# Fitting a minibinder to a helical face of a baculovirus protein

How can one small protein cover a surface where greasy and polar side chains lie side by side? On this helical site, isoleucines, leucines, methionines and a tryptophan sat among amides and charged groups, which cost energy to bury without a partner. The target was the uncharacterized 11.5 kDa protein in the IAP2-VLF1 intergenic region of Autographa californica nuclear polyhedrosis virus. All structures and outcomes here were predictions, with no binding measurements behind them.

Target sequence: MNTSVDVVTKLIHLQNNVLDIMREVDQYLNSDTPDYTIESLNAPGKQFDFLDEMLTKKLIESNAIVFDEKSKNLKIIHNNINMCLNWCINLITIKHYVQ

Starting binder, 88 residues: MTAEEVAKLLREAAKEHKEDPDIDADDYNAKLGEIRRKGLELQKRKGQSITLPREFMEHFANVVLYAVLGEPKLAEESVEKVEKTLSQ

Computed backbone of the complex, before any changes:
């Protein structure tokens, strides 16, 4: 896999994608779900599945990025991305199962 | 702790990255984690924990990114946005 410039580009791209997904997570967490007005679909359950799949795929993508673990800079960026992903996963999971 | 104190700590952390090229990444990440935790305490809402402090997390992530990329003006702009967000 890749030169350090390629990895930096992948991490920047990944961070931007994660920040965009956080907007969708924010909408999900703040949404009110009509209990009985959506008979064929449970809107929170369906959105949960979509977000959980997106976040999990990005976490797998993040963990698949191969870089020199001795690189301070790459490790710092990578850690922050993973922290954001794990936090979003935890929050949507709490909302989905604790409701 | 105040929004200004959190922003000061984050600004100092961004400068520390530039000024200490040999700083250990795990130690630096732990410092960032403590600063983040302090900002999150300012964002807590009474009685409800299911919220995403999206603006805080976004601007914090940008401080980290720009500090690592050696973009001090963008890092400082992001610190100011962190402070503004925490002051709400």
């Amino acid at each position: 896999m890749n030169t350090s410039v390629d990895v930096v580009t992948k991490l920047i791209h990944l961070q931007n994608n994660v920040l965009d997904i956080m907007r969708e997570v924010d909408q999900y967490l703040n949404s009110d779900t009509p209990d009985y007005t959506i008979e064929s679909l449970n809107a929170p359950g369906k959105q949960f599945d979509f977000l959980d799949e997106m976040l999990t795929k990005k976490l797998i993508e993040s963990n698949a990025i191969v870089f020199d673990e001795k690189s301070k800079n790459l490790k710092i960026i990578h850690n922050n991305i993973n922290m954001c992903l794990n936090w979003c996963i935890n929050l949507i999971t709490i909302k989905h199962y604790v409701q | 702790m105040t929004a200004e104190e959190v922003a000061k700590l984050l600004r100092e952390a961004a400068k520390e990255h530039k000024e200490d090229p040999d700083i250990d990444a795990d130690d630096y990440n732990a410092k960032l984690g403590e600063i983040r935790r302090k900002g999150l305490e300012l964002q807590k809402r009474k009685g409800q924990s299911i919220t995403l402090p999206r603006e805080f997390m976004e601007h914090f992530a940008n401080v980290v990114l720009y500090a690592v990329l050696g973009e001090p003006k963008l890092a400082e702009e992001s610190v100011e946005k962190v402070e503004k967000t925490l002051s709400q």

A script chose the edits and made each candidate from the running best, initially the starting binder. Edits were carried forward only where stated.

## 1. Aspartate 20 to asparagine and proline 21 to glutamate

Both binder residues lay in the loop after helix 1 and made backbone hydrogen bonds with target Lys72. The pair of edits was predicted to be harmless. Neither new residue kept a steady contact, but binder Ile23 picked up a backbone bond to Lys72, which may have compensated.

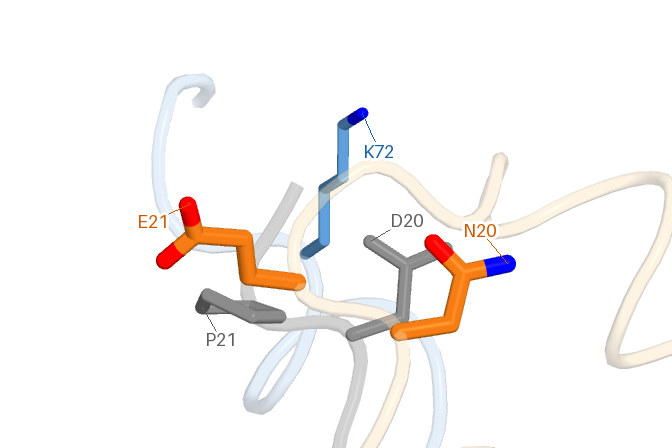
Aspartate 20 to asparagine and proline 21 to glutamate beside target Lys72, with old side chains gray, new ones orange and target residues blue. Dashes in these pictures mark polar contacts in a single prediction; some don't hold up in repeat predictions, and the text doesn't count them.

## 2. Histidine 17 to glutamate

In binder helix 1, His17 rested against target Lys72 and hydrogen-bonded to Asn73. The candidate came out level with the running best. Glu17 formed a salt bridge and a backbone bond with Lys72, while binder Asp26 lost its bridge to target Lys75, suggesting an even trade.

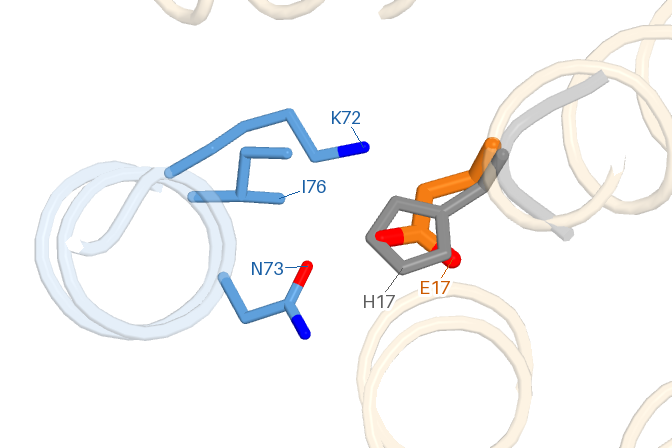
Histidine 17 to glutamate, with target Lys72, Asn73 and Ile76.

## 3. Arginine 36 to lysine and alanine 67 to valine

Arg36, in binder helix 2, hydrogen-bonded to target Asn80 and lay against Met83. Ala67, in binder helix 3, had no lasting target contact. The prediction hardly moved. Lys36, also long and positive, kept both interactions, and Val67 stayed out of the interface.

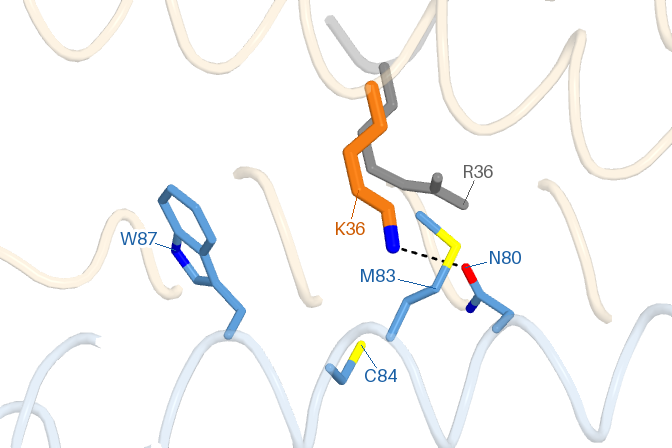
Arginine 36 to lysine, with target Asn80, Met83, Cys84 and Trp87.

## 4. Proline 72 to glutamate

The binder's Pro72 sat in helix 4, clear of the target. Replacing it was expected neither to help nor to hurt. The glutamate found no target partner either, which probably explained the indifference.

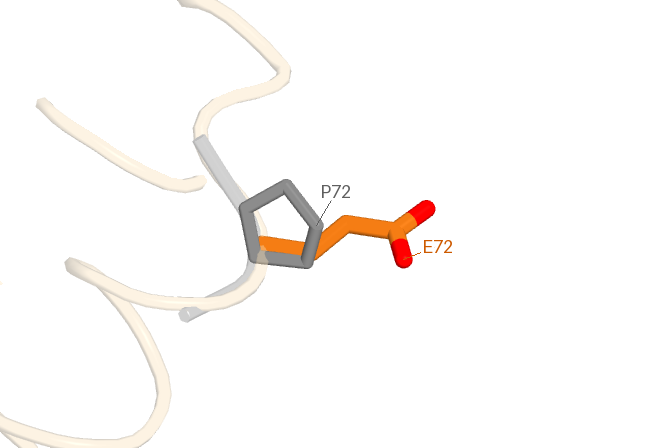
Proline 72 to glutamate, with no target residue near enough to draw.

## 5. Leucine 40 to tyrosine and valine 64 to glutamine

Leu40 in binder helix 2 leaned on target Trp87, while Val64 in helix 3 only grazed target Ile76. Together the edits were predicted to be harmless. Tyr40 stayed on Trp87, and Gln64 reached target Ile76 and Asn80. Losses elsewhere, including binder Val68's contact with Ile76, may have cancelled any benefit.

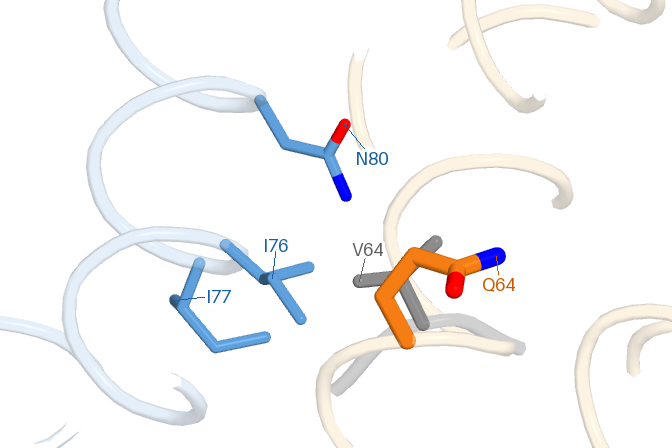
Valine 64 to glutamine, with target Ile76, Ile77 and Asn80.

## 6. Proline 21 to glutamate and arginine 36 to methionine

Binder Pro21 had a backbone bond with target Lys72, and binder Arg36 engaged target Asn80 and Met83. This candidate finished about even in the prediction. Glu21 preserved the backbone bond, whereas Met36 lost the hydrogen bond to Asn80 and only brushed both former partners. That hydrogen bond therefore seemed dispensable here.

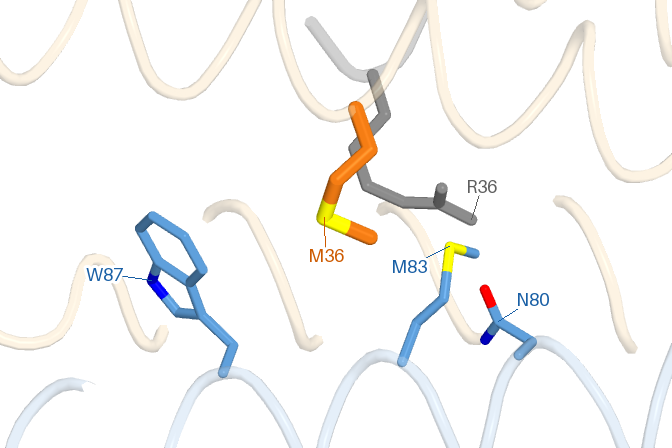
Arginine 36 to methionine, with target Asn80, Met83 and Trp87.

## 7. Alanine 25 to tryptophan and tyrosine 28 to tryptophan

Along binder helix 2, Ala25 touched target Lys72 and Lys75, and Tyr28 lay on target Ile76. The combination was predicted to be harmful. Trp25 spread across Lys72, Asn73, Lys75 and Ile76, but Trp28 scarcely reached Ile76, and the polar links from binder His17 and Asp26 disappeared. The two bulky rings may have crowded this region, though their effects could not be separated.

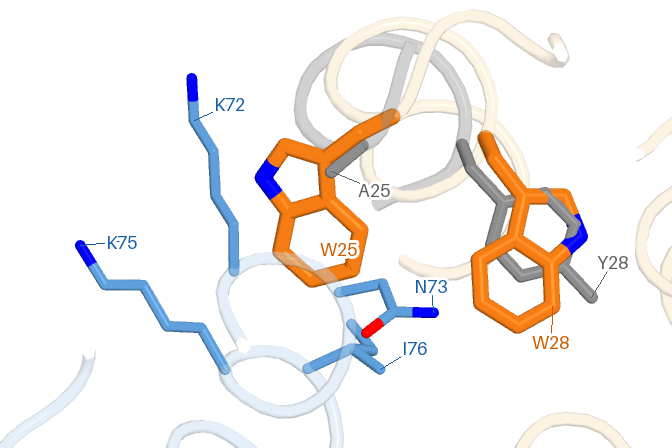
Alanine 25 and tyrosine 28 each to tryptophan, with target Lys72, Asn73, Lys75 and Ile76 and the old binder overlaid on the new pose.

## 8. Tyrosine 28 to phenylalanine

This edit removed only the hydroxyl from the binder ring that lay on target Ile76. The candidate came out far ahead in the prediction and became the running best.

Phe28 kept that contact. Binder Ala25 and Val64 now also settled against Ile76, and Val64 reached target Ile77, although binder Asp26 lost its salt bridge. A hydroxyl is costly to bury without a hydrogen-bond partner, so its removal plausibly let a nonpolar cluster close around the target's isoleucines.

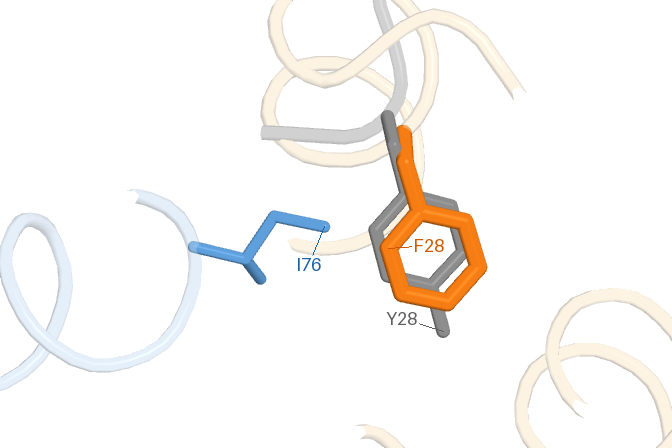
Tyrosine 28 to phenylalanine, with target Ile76.

## 9. Arginine 36 to asparagine

Binder Arg36 still hydrogen-bonded to target Asn80 and touched Met83. Shortening it was expected to hurt. Asn36 kept only Met83, and binder Ile50 left target Ile94 and Lys95. Since methionine had given up the same hydrogen bond without evident penalty, length seemed the better explanation, although the longer methionine and lysine had been tried in pairs on an earlier design.

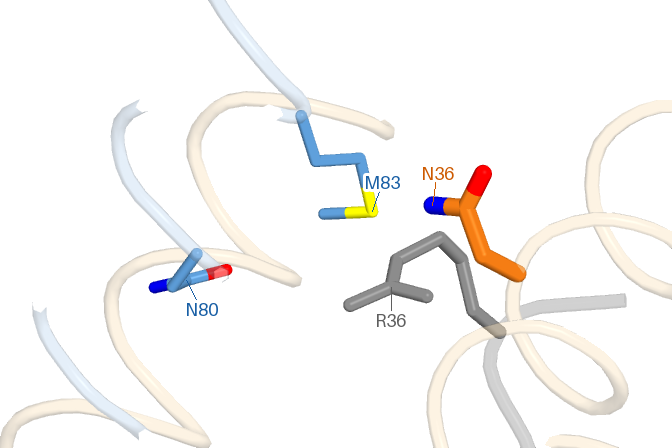
Arginine 36 to asparagine, with target Asn80 and Met83.

## 10. Isoleucine 23 to leucine

Ile23, in the binder loop, made only glancing contact with target Asn73. Its isomer came out behind in the prediction. Leu23 skimmed target Lys72 instead, and the loop gained backbone bonds there, while binder Ala25 shifted from target Ile76 to Lys72. The different branching may have drawn helix 2 away from the nonpolar cluster.

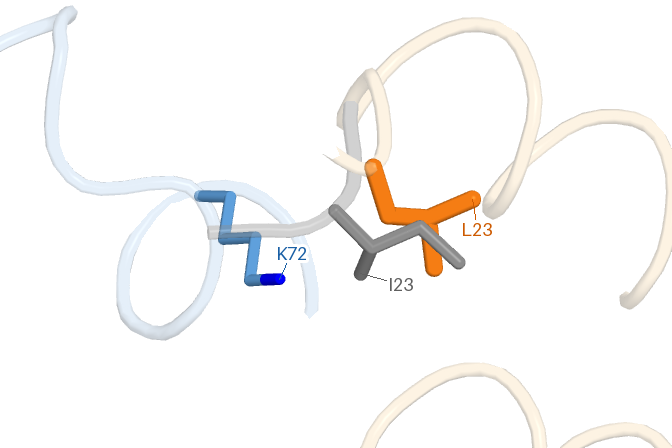
Isoleucine 23 to leucine, with target Lys72.

## 11. Alanine 25 to tryptophan

In the running best, the methyl of binder Ala25 sat against target Ile76. Tried alone, tryptophan was predicted to be harmful. It touched target Lys75, Ile76 and Asn79, but binder Asn29 lost its hold on the latter two. As in candidate 7, the large ring appeared to displace its neighbors' contacts.

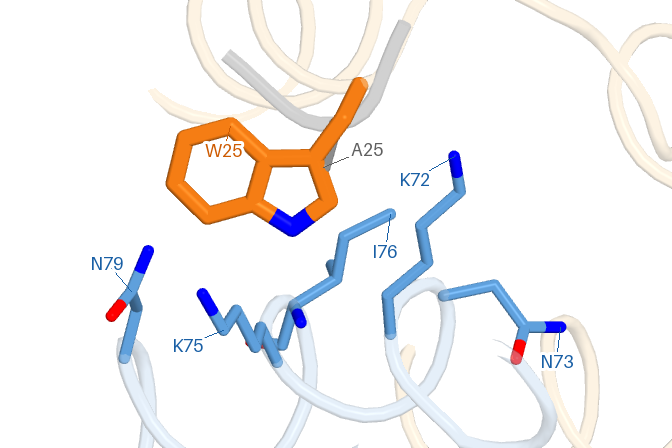
Alanine 25 to tryptophan, with target Lys72, Asn73, Lys75, Ile76 and Asn79.

## 12. Glycine 33 to alanine and alanine 67 to valine

Neither Gly33 in binder helix 2 nor Ala67 in helix 3 touched the target consistently. The candidate fell behind in the prediction. The new residues made no steady contacts either, so direct interactions did not explain the result. Binder Ala25 lost target Ile76, hinting at an indirect shift, but neither edit was isolated.

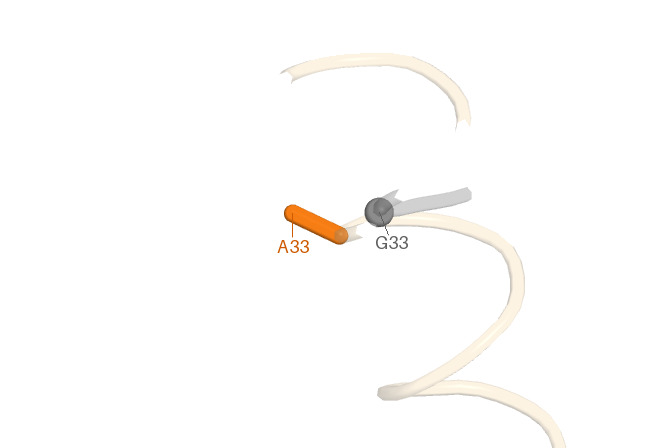
Glycine 33 to alanine, with no target residue within drawing range.

## 13. Glutamate 58 to tyrosine

From binder helix 3, Glu58 lay against target Leu19 and formed a salt bridge with Arg23. The edit was predicted to be slightly helpful and joined Phe28 in the running best. Tyr58 kept the Leu19 contact and gave up the bridge. An aromatic ring may have covered the leucine a little better, largely offset by the lost charge pair.

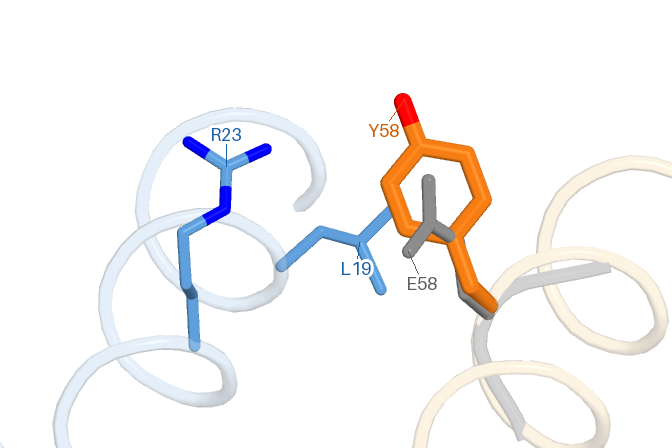
Glutamate 58 to tyrosine, with target Leu19 and Arg23.

## 14. Arginine 54 to isoleucine and leucine 69 to isoleucine

In binder helix 3, Arg54 touched target Met22, paired with Asp26 and lay near the like-charged Arg23. Binder Leu69 contacted target Val8, Ile12 and Ile77. The edits made little predicted difference. Ile54 met target Met22, Val25, Asp26 and Leu29, while Ile69 nearly lost touch. New packing and relief from repulsion may have balanced the lost salt bridge and leucine contacts.

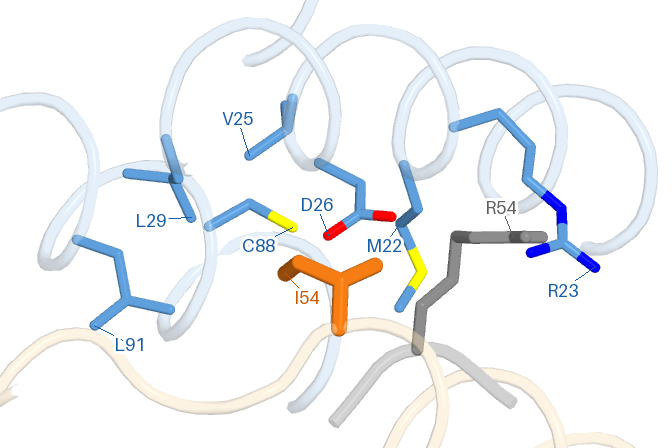
Arginine 54 to isoleucine, with target Met22, Arg23, Val25, Asp26 and Leu29.

## 15. Leucine 52 to aspartate and proline 53 to glutamine

Near the start of binder helix 3, Leu52 nestled among target Met22, Val25, Cys88 and Leu91, and Pro53 just brushed target Trp87. The pair came out slightly ahead in the prediction, and both edits were carried forward.

Asp52 had no steady target contact, while Gln53 lay against Trp87. Farther away, binder His17 regained its hydrogen bond to target Asn73. The binder may have reseated itself enough to repay the lost leucine packing, but neither edit could be credited alone.

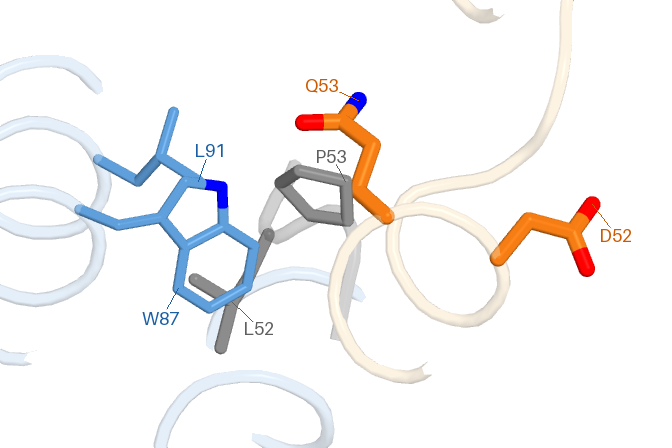
Leucine 52 to aspartate and proline 53 to glutamine, with target Trp87 and Leu91 and the old binder overlaid on the new pose.

## 16. Tyrosine 58 to glutamate

Binder Tyr58, resting on target Leu19, was changed back to the starting residue. The reversal was predicted to be harmless, and the running best kept tyrosine. Glu58 touched Leu19 and restored the bridge to target Arg23, suggesting that ring packing and charge pairing were worth nearly the same here.

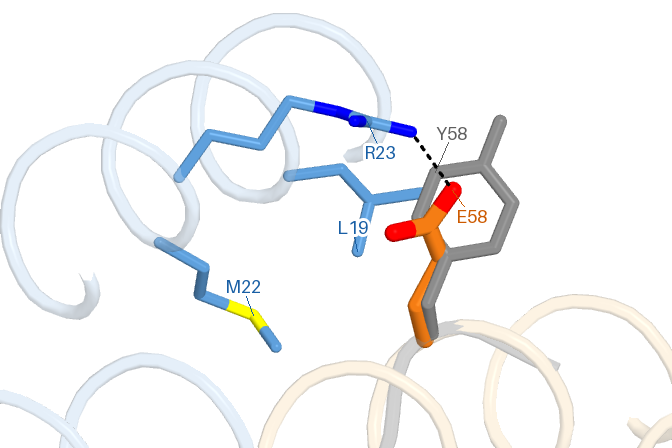
Tyrosine 58 to glutamate, with target Leu19, Met22 and Arg23.

## 17. Glutamine 53 to glutamate

Binder Gln53 lay against target Trp87. Giving it a charge left the prediction essentially unchanged. The similarly shaped Glu53 kept that contact and added a hydrogen bond to Trp87, perhaps only enough to repay the partial dehydration of its carboxylate.

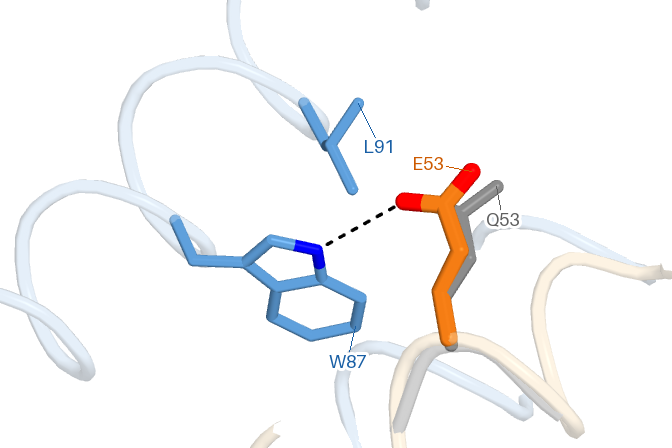
Glutamine 53 to glutamate, with target Trp87 and Leu91.

## 18. Asparagine 62 to serine

Asn62, in binder helix 3, hydrogen-bonded to target Gln15. This edit was expected to hurt. Ser62 made no lasting target contact, probably because it was too short to reach. The bond had also vanished in candidates 3 and 6 without a net penalty, so its loss may have been only part of the reason.

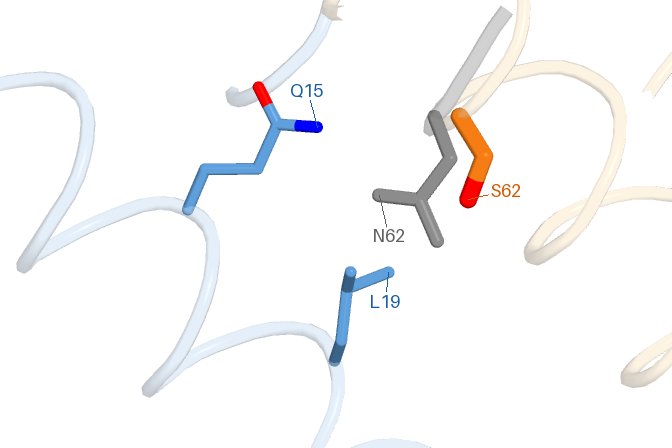
Asparagine 62 to serine, with target Gln15 and Leu19.

## The overall best and what the predictions favored

Candidate 15 was the overall best, far ahead of the start in the prediction and with a confidently modelled interface. It carried tyrosine 28 to phenylalanine, leucine 52 to aspartate, proline 53 to glutamine and glutamate 58 to tyrosine.

Final sequence: MTAEEVAKLLREAAKEHKEDPDIDADDFNAKLGEIRRKGLELQKRKGQSITDQREFMYHFANVVLYAVLGEPKLAEESVEKVEKTLSQ

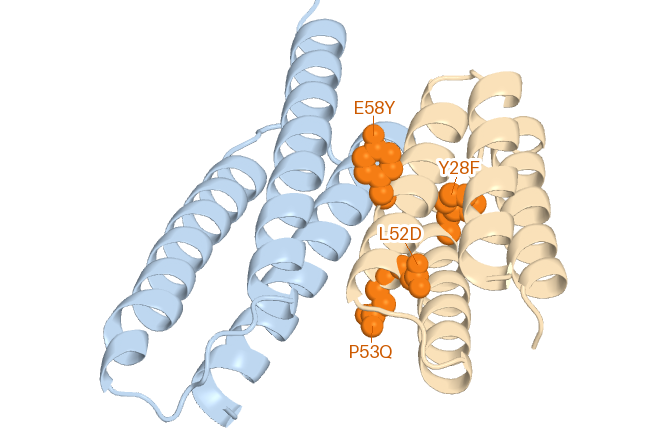
The whole final complex, with the target pale blue, the binder pale orange and side chains that differ from the start as orange spheres.

Above all, the predictions favored a close nonpolar fit around target Ile76 and Ile77, supplied by binder Phe28, Leu65 and Val68. Phenylalanine at position 28 gave the only large gain. Nearby on the binder, a small residue at 25 and isoleucine at 23 were preferred.

Elsewhere they favored a long side chain at binder position 36 near target Met83, and an amide at 62 reaching target Gln15. Tyrosine or glutamate at 58 suited target Leu19, and, alongside binder Asp52, glutamine or glutamate at 53 suited target Trp87. Individual salt bridges appeared exchangeable.

The binder changes to avoid, by these predictions, were tryptophan at 25, leucine at 23, asparagine at 36, serine at 62, and enlarging 33 and 67 together.